Q: What is the target, and where does the binder sit on it?

A: The target is a Nudix hydrolase from the phage family Straboviridae, or possibly one domain of it. The binder, an antibody Fv, is modelled against the target's C-terminal helical region and tail, along with parts of nearby strands. The site is rich in leucines and lysines. Every structure and binding outcome here is computed, and none comes from an assay.

Q: Here is the target sequence: MEISSGIIFIKDDKILLCHATNTPYWGIPKGHIDEGETALEAALREVKEETNFTVTDPENLKDLDEHFYYNGKNMHLFLYKGPNMPDVEKCVCTSMYTKYGKTFPENDAFKWIDLKDIPKYCSKSQSKLLLKVL

And here are the starting heavy and light variable domains: VH: QLQLQESGPGLVKPSETLTLTCTVSGGSVSSSGSLRVWIRQPPGKGLEWIGHITHVGLTFYNPSLKSRVTVSVDTSKNQFSLKLNSVAATDTALYYCARLSNPYAEKQTSIWGQGTLVTVSS VL: QSALTQPASVSGSPGQSITISCTGTSSDVEDYDYVSWYQQHPGKAPELMIYKDSKRPSGVSDRFSGSKSGNTASLTISGLQAEDEADYYCSSAYVIFGIVFGGGTKLTVL

Backbone model:
């Protein structure tokens, strides 16, 4: 069982989504929990890596616990509704991957999406997960 | 056992604001995986969703009412409330509060108050 | 916002099976929309009979069953009894978008 951790940012009935480079899908900022890391530590680190945004007030995170994501993978979710929101124009993904000798950021776009549009932007598995916990 | 009770005026004049309160007993108003919902039923007619608050505090409203409606939670009093501005005769209905499970929950319950009749009349 | 269409009334005799349909005008009954069914006796609050298309809450008789095919959901009541005479509503929701009720079906037991 693999476990990832991520943060849901909600502002004015909108959710922050990141576009996964070279795919049609968007998703919340999230990533694998490293050995020796808590879910919270992983969530904070992955948000920094994937958006360049630092959560400075982690006391405003609500722990939504670990949930089924898809076969072989769960996700531990946190909800942020505090005042210090990412500015999508300043977001940049510093987490990189290499494919066929080329290096790409894991995320290449960021957007505040209406909650009603989650099924249009996210994968089916992430859409169902997000709709369950909100 | 969890119970819900509506309270508020039975008669409201046109153009005034209707405020209803739902008191939760036998459990928490903020239980995980639940929606706090307001639903109304005009005499002799069907059910109409007004709006709700999710367990994480997100609010959603019927588009036909959205400009006039507010739903809120007061955890210190174990209550949630409906405010409907600028009422008209067409707002005359039996008003229910309910606690509904998230539609994706594996096991679901539905707990409703008894309903309170609100008449909008001069 | 989508509409859910139900017949205005259905009737049956004791011991028969009846089916009430609920049809969406779009994809409201599809992958992301679960359908629930509520029973409402006169003067009483609605009671959940079916959720997630076909599941029964604890305490609901197995005479009540639900199904969904395409954009149509169905409630079937077998072994019809006098106390089944009530109004029945289907409901559909994306979790966070809103709740839509059908117009209701009056079941008469003859």
């Amino acid at each position: 069982m693999e476990i990832s951790s991520g943060i849901i940012f909600i502002k004015d009935d909108k959710i922050l989504l990141c576009h996964a480079t070279n795919t049609p899908y968007w998703g919340i900022p999230k990533g694998h929990i490293d050995e020796g890391e808590t879910a919270l530590e992983a969530a904070l680190r992955e948000v920094k890596e994937e958006t360049n945004f630092t959560v400075t007030d982690p006391e405003n995170l609500k722990d939504l616990d670990e949930h089924f994501y898809y076969n072989g993978k769960n996700m531990h979710l946190f909800l942020y509704k505090g005042p210090n929101m990412p500015d999508v124009e300043k977001c940049v993904c510093t987490s990189m991957y290499t494919k066929y000798g080329k290096t790409f950021p894991e995320n290449d776009a960021f957007k505040w999406i209406d909650l009603k549009d989650i099924p249009k932007y996210c994968s089916k598995s992430q859409s169902k997960l997000l709709l369950k916990v909100l | 056992q969890l119970q819900l009770q509506e309270s508020g005026p039975g008669l409201v004049k046109p153009s005034e604001t209707l405020t209803l309160t739902c008191t939760v007993s036998g459990g928490s108003v903020s239980s995980s995986g639940s929606l706090r919902v307001w639903i109304r039923q005009p005499p002799g007619k069907g059910l109409e969703w007004i709006g709700h608050i999710t367990h994480v505090g997100l609010t959603f409203y019927n588009p036909s009412l959205k400009s006039r409606v507010t739903v809120s939670v007061d955890t210190s009093k174990n209550q949630f409330s409906l405010k409907l501005n600028s009422v008209a005769a067409t707002d005359t209905a039996l008003y229910y509060c309910a606690r509904l499970s998230n539609p994706y929950a594996e096991k679901q319950t539905s707990i409703w108050g008894q309903g309170t009749l609100v008449t909008v009349s001069s | 916002q989508s509409a859910l269409t139900q017949p205005a009334s259905v009737s049956g005799s004791p011991g028969q099976s009846i089916t009430i349909s609920c049809t969406g005008t779009s994809s409201d009954v599809e992958d992301y929309d679960y359908v629930s069914w509520y029973q409402q006796h006169p003067g009483k609050a609605p009671e959940l009979m079916i959720y997630k298309d076909s599941k029964r809450p604890s305490g609901v008789s197995d005479r009540f069953s639900g199904s969904k095919s395409g954009n149509t959901a169905s409630l079937t009541i077998s072994g019809l009894q006098a106390e089944d005479e009530a109004d029945y509503y289907c409901s559909s929701a994306y979790v966070i978008f809103g709740i839509v009720f059908g117009g209701g079906t009056k079941l008469t037991v003859l």

How do they meet at the outset?

A: With each chain numbered sequentially, not by an antibody scheme, heavy T54, V56 and L58 in CDR-H2 gather around the target's last residue, L134. Heavy N102 and Y104 in CDR-H3 meet target L131 and K132. In CDR-L1, light D31 forms a salt bridge with target K124, and light Y32 lies against target P119, K124, S127 and K128. In CDR-L3, light V95 touches target L131, light I96 touches target L134, and light F97 covers target L115 and K116.

Q: Call the best design so far the baseline, and make each mutant from it. Is complex formation favoured or disfavoured by light F97E?

A: Disfavoured, in the prediction, so the baseline stays. The phenylalanine ring rests on target L115 and K116, whereas the glutamate finds no lasting partner. An acid near a lysine can look attractive, but lysine also has a long hydrocarbon stem. That stem and the neighbouring leucine probably suit a ring better than a charge.

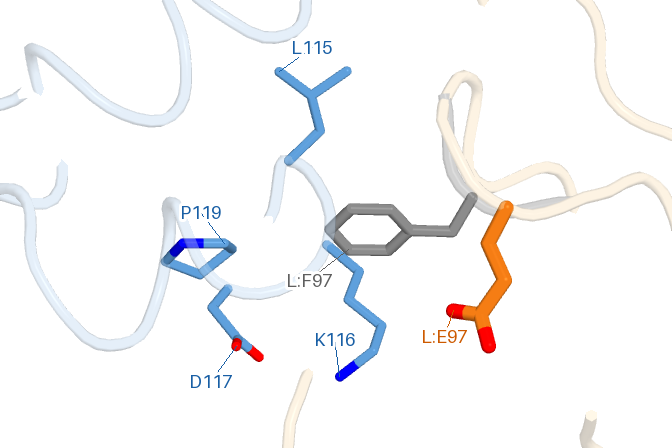
Light F97E, with the old side chain in gray, the new one in orange, and target L115, K116, D117 and P119 in blue. Here and below, any dashes link polar atoms that lie close in one sampled model; the text follows the consensus of the predictions, so the two can differ.

Q: Tell me plainly whether heavy V56W helps or harms binding.

A: It is predicted to harm binding badly, and is dropped. The valine fits against target L79 and L134, while its backbone hydrogen bonds to target K81. The mutant cannot be placed reliably on the target, so its contacts are unknown. Tryptophan is hydrophobic too, but may be too bulky for a space that holds a valine.

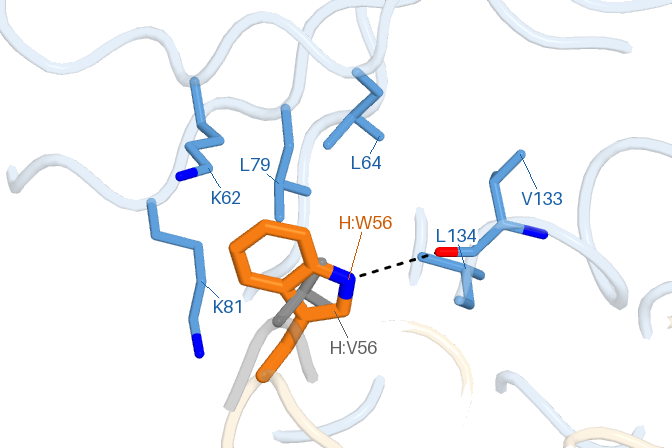
Heavy V56W among target K62, L64, L79, K81, V133 and L134.

Q: Would the antibody bind better or worse after heavy N102D?

A: Far worse, by the prediction, so the asparagine remains. It hydrogen bonds to the backbone of target L131 and K132 and leans on the latter. With aspartate, no trustworthy arrangement of the complex emerges. The two side chains have nearly the same shape, but only asparagine can donate a hydrogen bond. If it faces backbone carbonyls, as is likely near a helix's end, aspartate would replace attraction with repulsion.

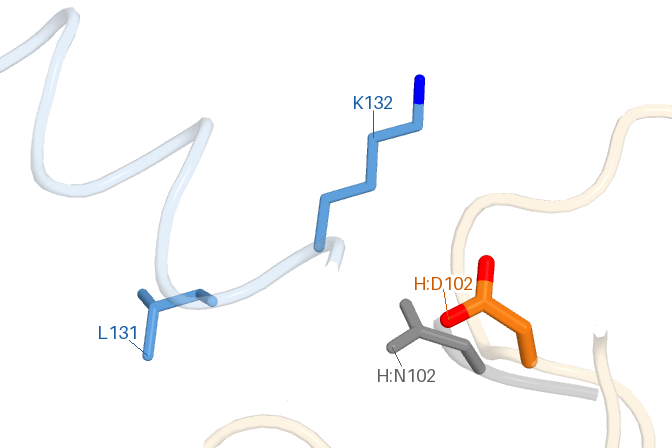
Heavy N102D beside target L131 and K132.

Q: Is heavy F60I an improvement over the baseline?

A: No, it is a long step backward in computed binding, and is set aside. This CDR-H2 phenylalanine only grazes target L115, and the mutant's placement is too uncertain to read. So faint a contact doesn't explain so large a loss. The ring may support the surrounding antibody loops, but that is a guess.

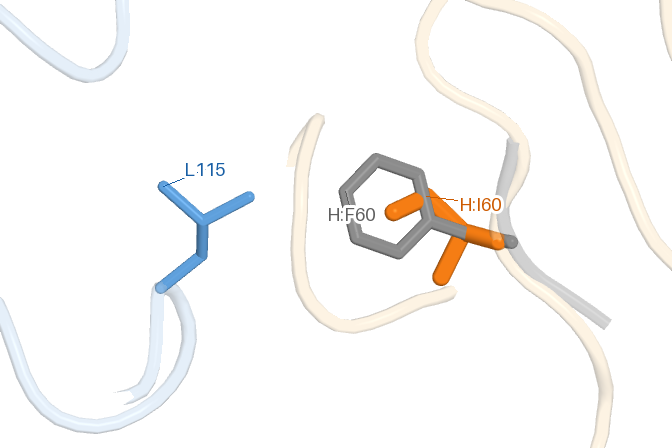
Heavy F60I near target L115.

Q: Explain how heavy G57L/F60M together with light F97L affects binding.

A: It erodes predicted binding, and none of it is kept. Heavy L57 merely brushes target K81, as the glycine does, and heavy M60 gives up the faint touch on target L115. Light L97 holds on to target K116 but not L115. Elsewhere, heavy L58 gains target I10, while light V95 and I96 lose their packing against target L131 and L134 respectively. A loosened CDR-L3 is a plausible cause, though no single change can be blamed.

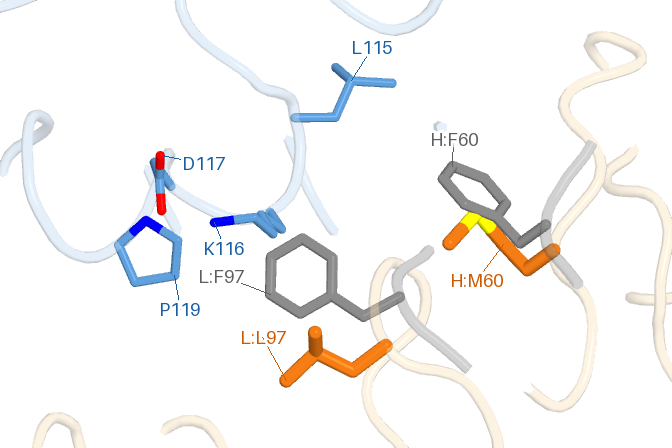
Light F97L and heavy F60M with target L115, K116, D117 and P119.

Q: Does light V95G favour or disfavour complex formation?

A: It favours it in the prediction, and this mutant becomes the baseline. The valine sits against target L131, which the glycine hardly reaches, and heavy L58 picks up target I10. That new contact also appears in the previous mutant, so it is no guarantee of a gain. Glycine allows backbone angles that valine resists, and may let CDR-L3 settle more comfortably.

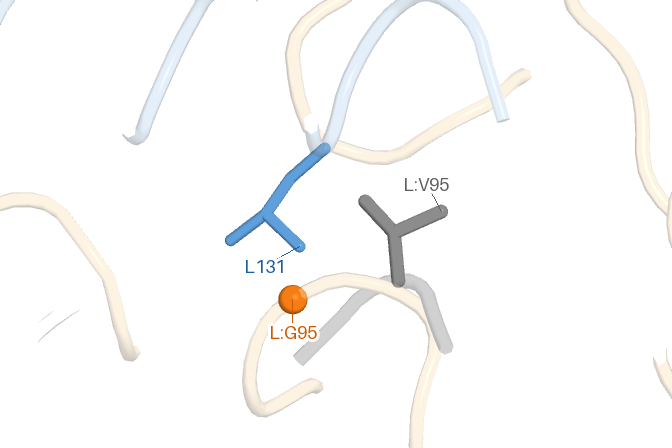
Light V95G next to target L131.

Q: Plainly, does heavy L58V help or harm?

A: It harms modelled binding severely, so the leucine stays. In the baseline it spans target I10, L115 and L134, a hydrophobic cluster drawn from a strand, a helix and the tail. Valine retains only target L115. It is a carbon shorter, and apparently cannot reach across the cluster.

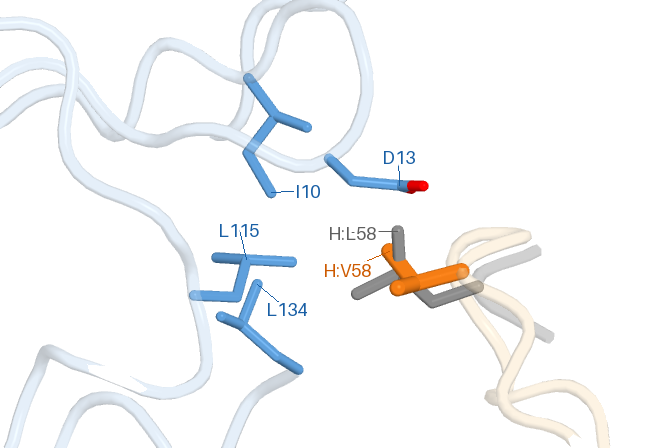
Heavy L58V with target I10, D13, L115 and L134.

Q: Would binding be better or worse after light I96A?

A: It is expected to be worse, and the baseline holds. The isoleucine now presses on target L131 and L134, which alanine only skims. Heavy T54 and V56 also lose their packing against target L134, and heavy H55 loses a hydrogen bond to the backbone of target V133. New contacts form, from heavy V56 to target L64, heavy F60 to target L115 and light Y32 to target L131, but they seem not to make up for the disturbance around the tail.

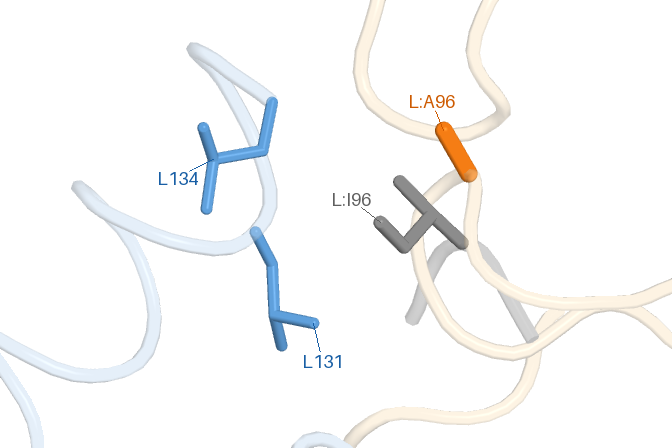
Light I96A beside target L131 and L134.

Q: Does heavy R36W improve on the baseline?

A: Yes, it is a predicted improvement, and is carried forward with light V95G. Neither arginine nor tryptophan at this CDR-H1 position makes a persistent contact with the target, so the contacts offer no explanation. Replacing a charge with a large ring might improve the antibody's own packing beneath its loops.

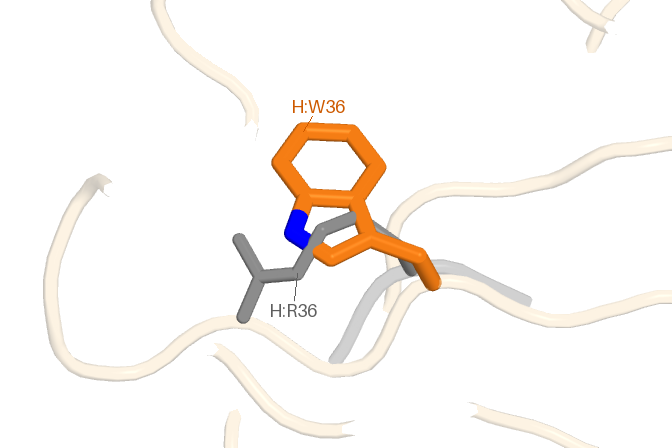
Heavy R36W, with no target residue close enough to be drawn.

Q: Briefly, what does heavy L58M do to binding?

A: It sharply erodes computed binding, and is discarded. Methionine keeps the leucine's contacts with target I10 and L115 but loses target L134, as valine does. Length alone therefore seems insufficient. Leucine's forked tip may be what lets it meet the whole cluster at once.

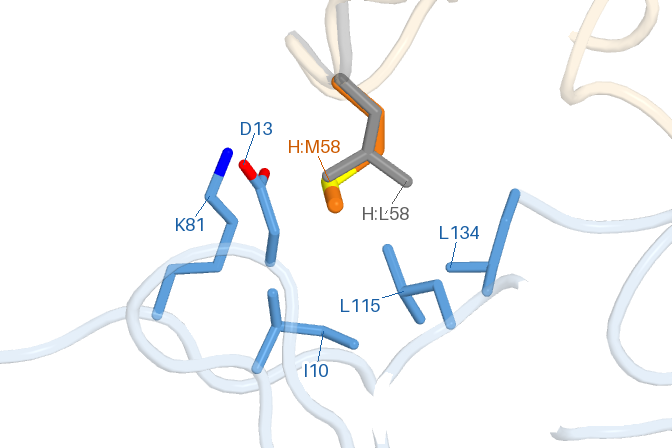
Heavy L58M among target I10, D13, K81, L115 and L134.

Q: Does heavy S30G/L58I with light Y32V reduce affinity?

A: Yes, it reduces predicted affinity, leaving the baseline in place. Heavy S30G, in CDR-H1, removes a marginal contact with target K62. Heavy I58 keeps target L115 and L134 but misses I10. Light V32 has no stable contact, where the tyrosine lies across target P119, S127 and K128. Either loss of packing could matter, and this mutant cannot separate them. The setback is milder than with valine or methionine at heavy 58, which fits the idea that reaching target L134 counts.

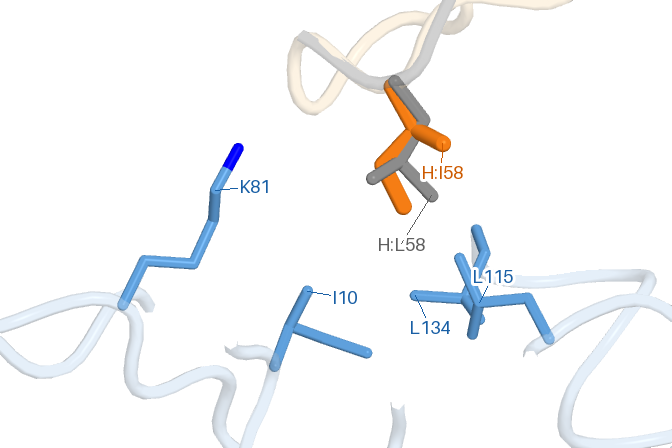
Heavy L58I with target I10, K81, L115 and L134.

Q: Is complex formation favoured or disfavoured by heavy G57E/A105L with light G98E?

A: Favoured, according to the prediction, and all three changes join the baseline. Heavy L105 in CDR-H3 settles against target K132, and light E98 in CDR-L3 forms a salt bridge with target K116. Neither of the residues they replace has a steady partner on the target. Heavy E57, like the glycine, only brushes target K81. Acids should suit this lysine-rich site, and leucine can cover a lysine's stem, but the credit belongs to the changes as a group.

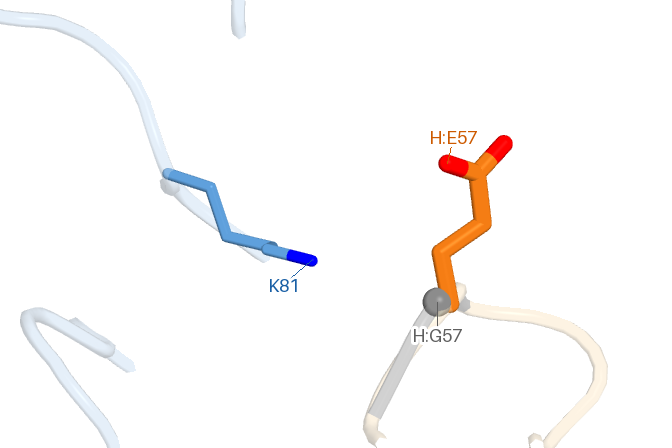
Heavy G57E near target K81.

Q: Tell me whether light I96W helps or harms.

A: It harms predicted binding, so the isoleucine is retained. Tryptophan preserves the packing against target L131 and L134 and adds a hydrogen bond to the backbone of target L131, so the contacts don't account for the loss. Since alanine also falls short, the position may prefer a medium-sized side chain.

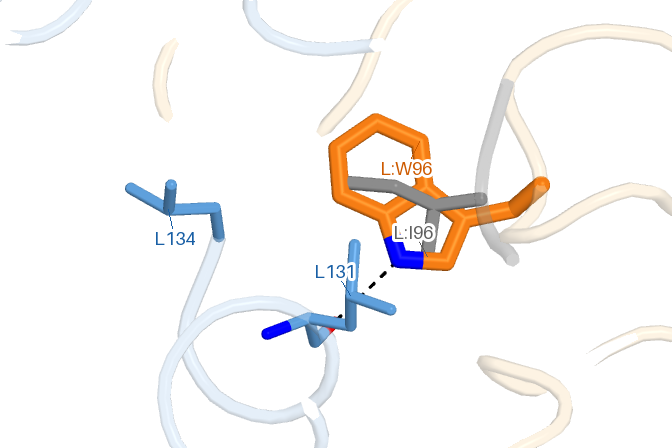
Light I96W beside target L131 and L134.

Q: Would the antibody bind better or worse with light F97Y?

A: Neither, as its modelled binding is about the same, and the baseline keeps phenylalanine. Both rings cover target L115, K116 and L131. Tyrosine also reaches target P119 and hydrogen bonds to the backbone of target L115, but light Y94 loses its hydrogen bond to the backbone of target K116. The gains and the loss may cancel.

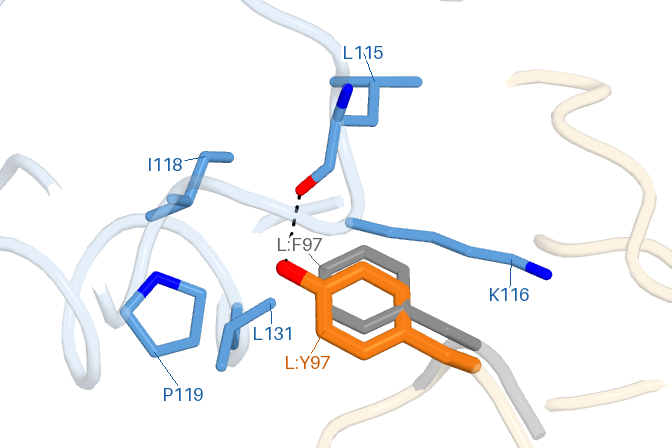
Light F97Y with target L115, K116, I118, P119 and L131.

Q: Is heavy T54A an improvement over the baseline?

A: No, it is predicted to be a step backward, and is not adopted. Threonine both rests against target L134 and hydrogen bonds to its backbone. Alanine has no hydroxyl and scarcely reaches that residue, and heavy L58 loses its packing there too. The threonine probably helps hold the tail where its neighbours can meet it.

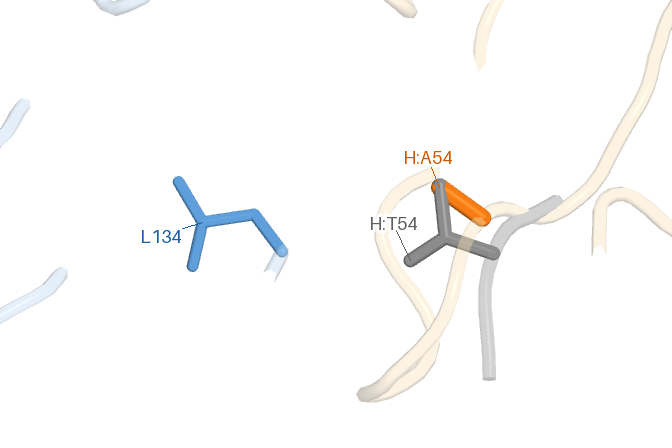
Heavy T54A next to target L134.

Q: Which design comes out best overall?

A: The one carrying heavy R36W/G57E/A105L and light V95G/G98E. It is predicted to bind far better than the start, and its interface is modelled with confidence. Its sequence is: VH: QLQLQESGPGLVKPSETLTLTCTVSGGSVSSSGSLWVWIRQPPGKGLEWIGHITHVELTFYNPSLKSRVTVSVDTSKNQFSLKLNSVAATDTALYYCARLSNPYLEKQTSIWGQGTLVTVSS VL: QSALTQPASVSGSPGQSITISCTGTSSDVEDYDYVSWYQQHPGKAPELMIYKDSKRPSGVSDRFSGSKSGNTASLTISGLQAEDEADYYCSSAYGIFEIVFGGGTKLTVL

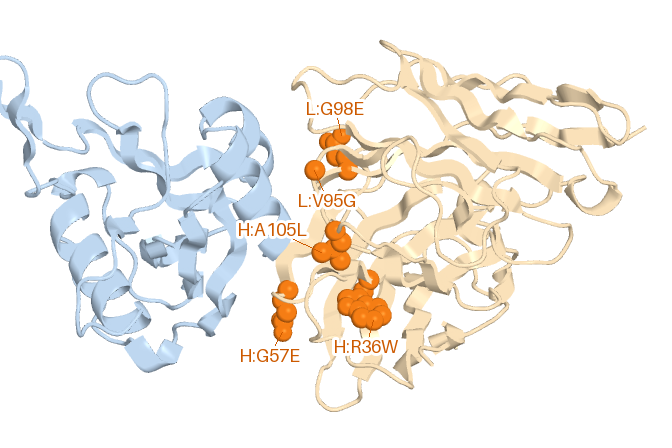
The whole final complex, with the target in pale blue, the binder in pale orange, and the side chains that differ from the start as orange spheres.

Q: So what does this target want from a binder?

A: The predictions favour a close fit around the target's C-terminal leucine, L134. That means threonine at heavy 54, a compact valine at heavy 56, leucine at heavy 58 and a medium-sized hydrophobic residue such as isoleucine at light 96. They also favour a neutral asparagine at heavy 102 against the target's backbone, an aromatic ring at light 97 over target L115 and K116, and phenylalanine at heavy 60. Glycine at light 95 and tryptophan at heavy 36 help, probably indirectly.

Less certainly, since the evidence comes from combined changes, they favour tyrosine at light 32, leucine at heavy 105 against target K132, and an acid at light 98 facing target K116. They argue against shrinking, enlarging or reshaping the side chains around the tail, and against trading a fitted ring or amide for an acid just because a target lysine is near.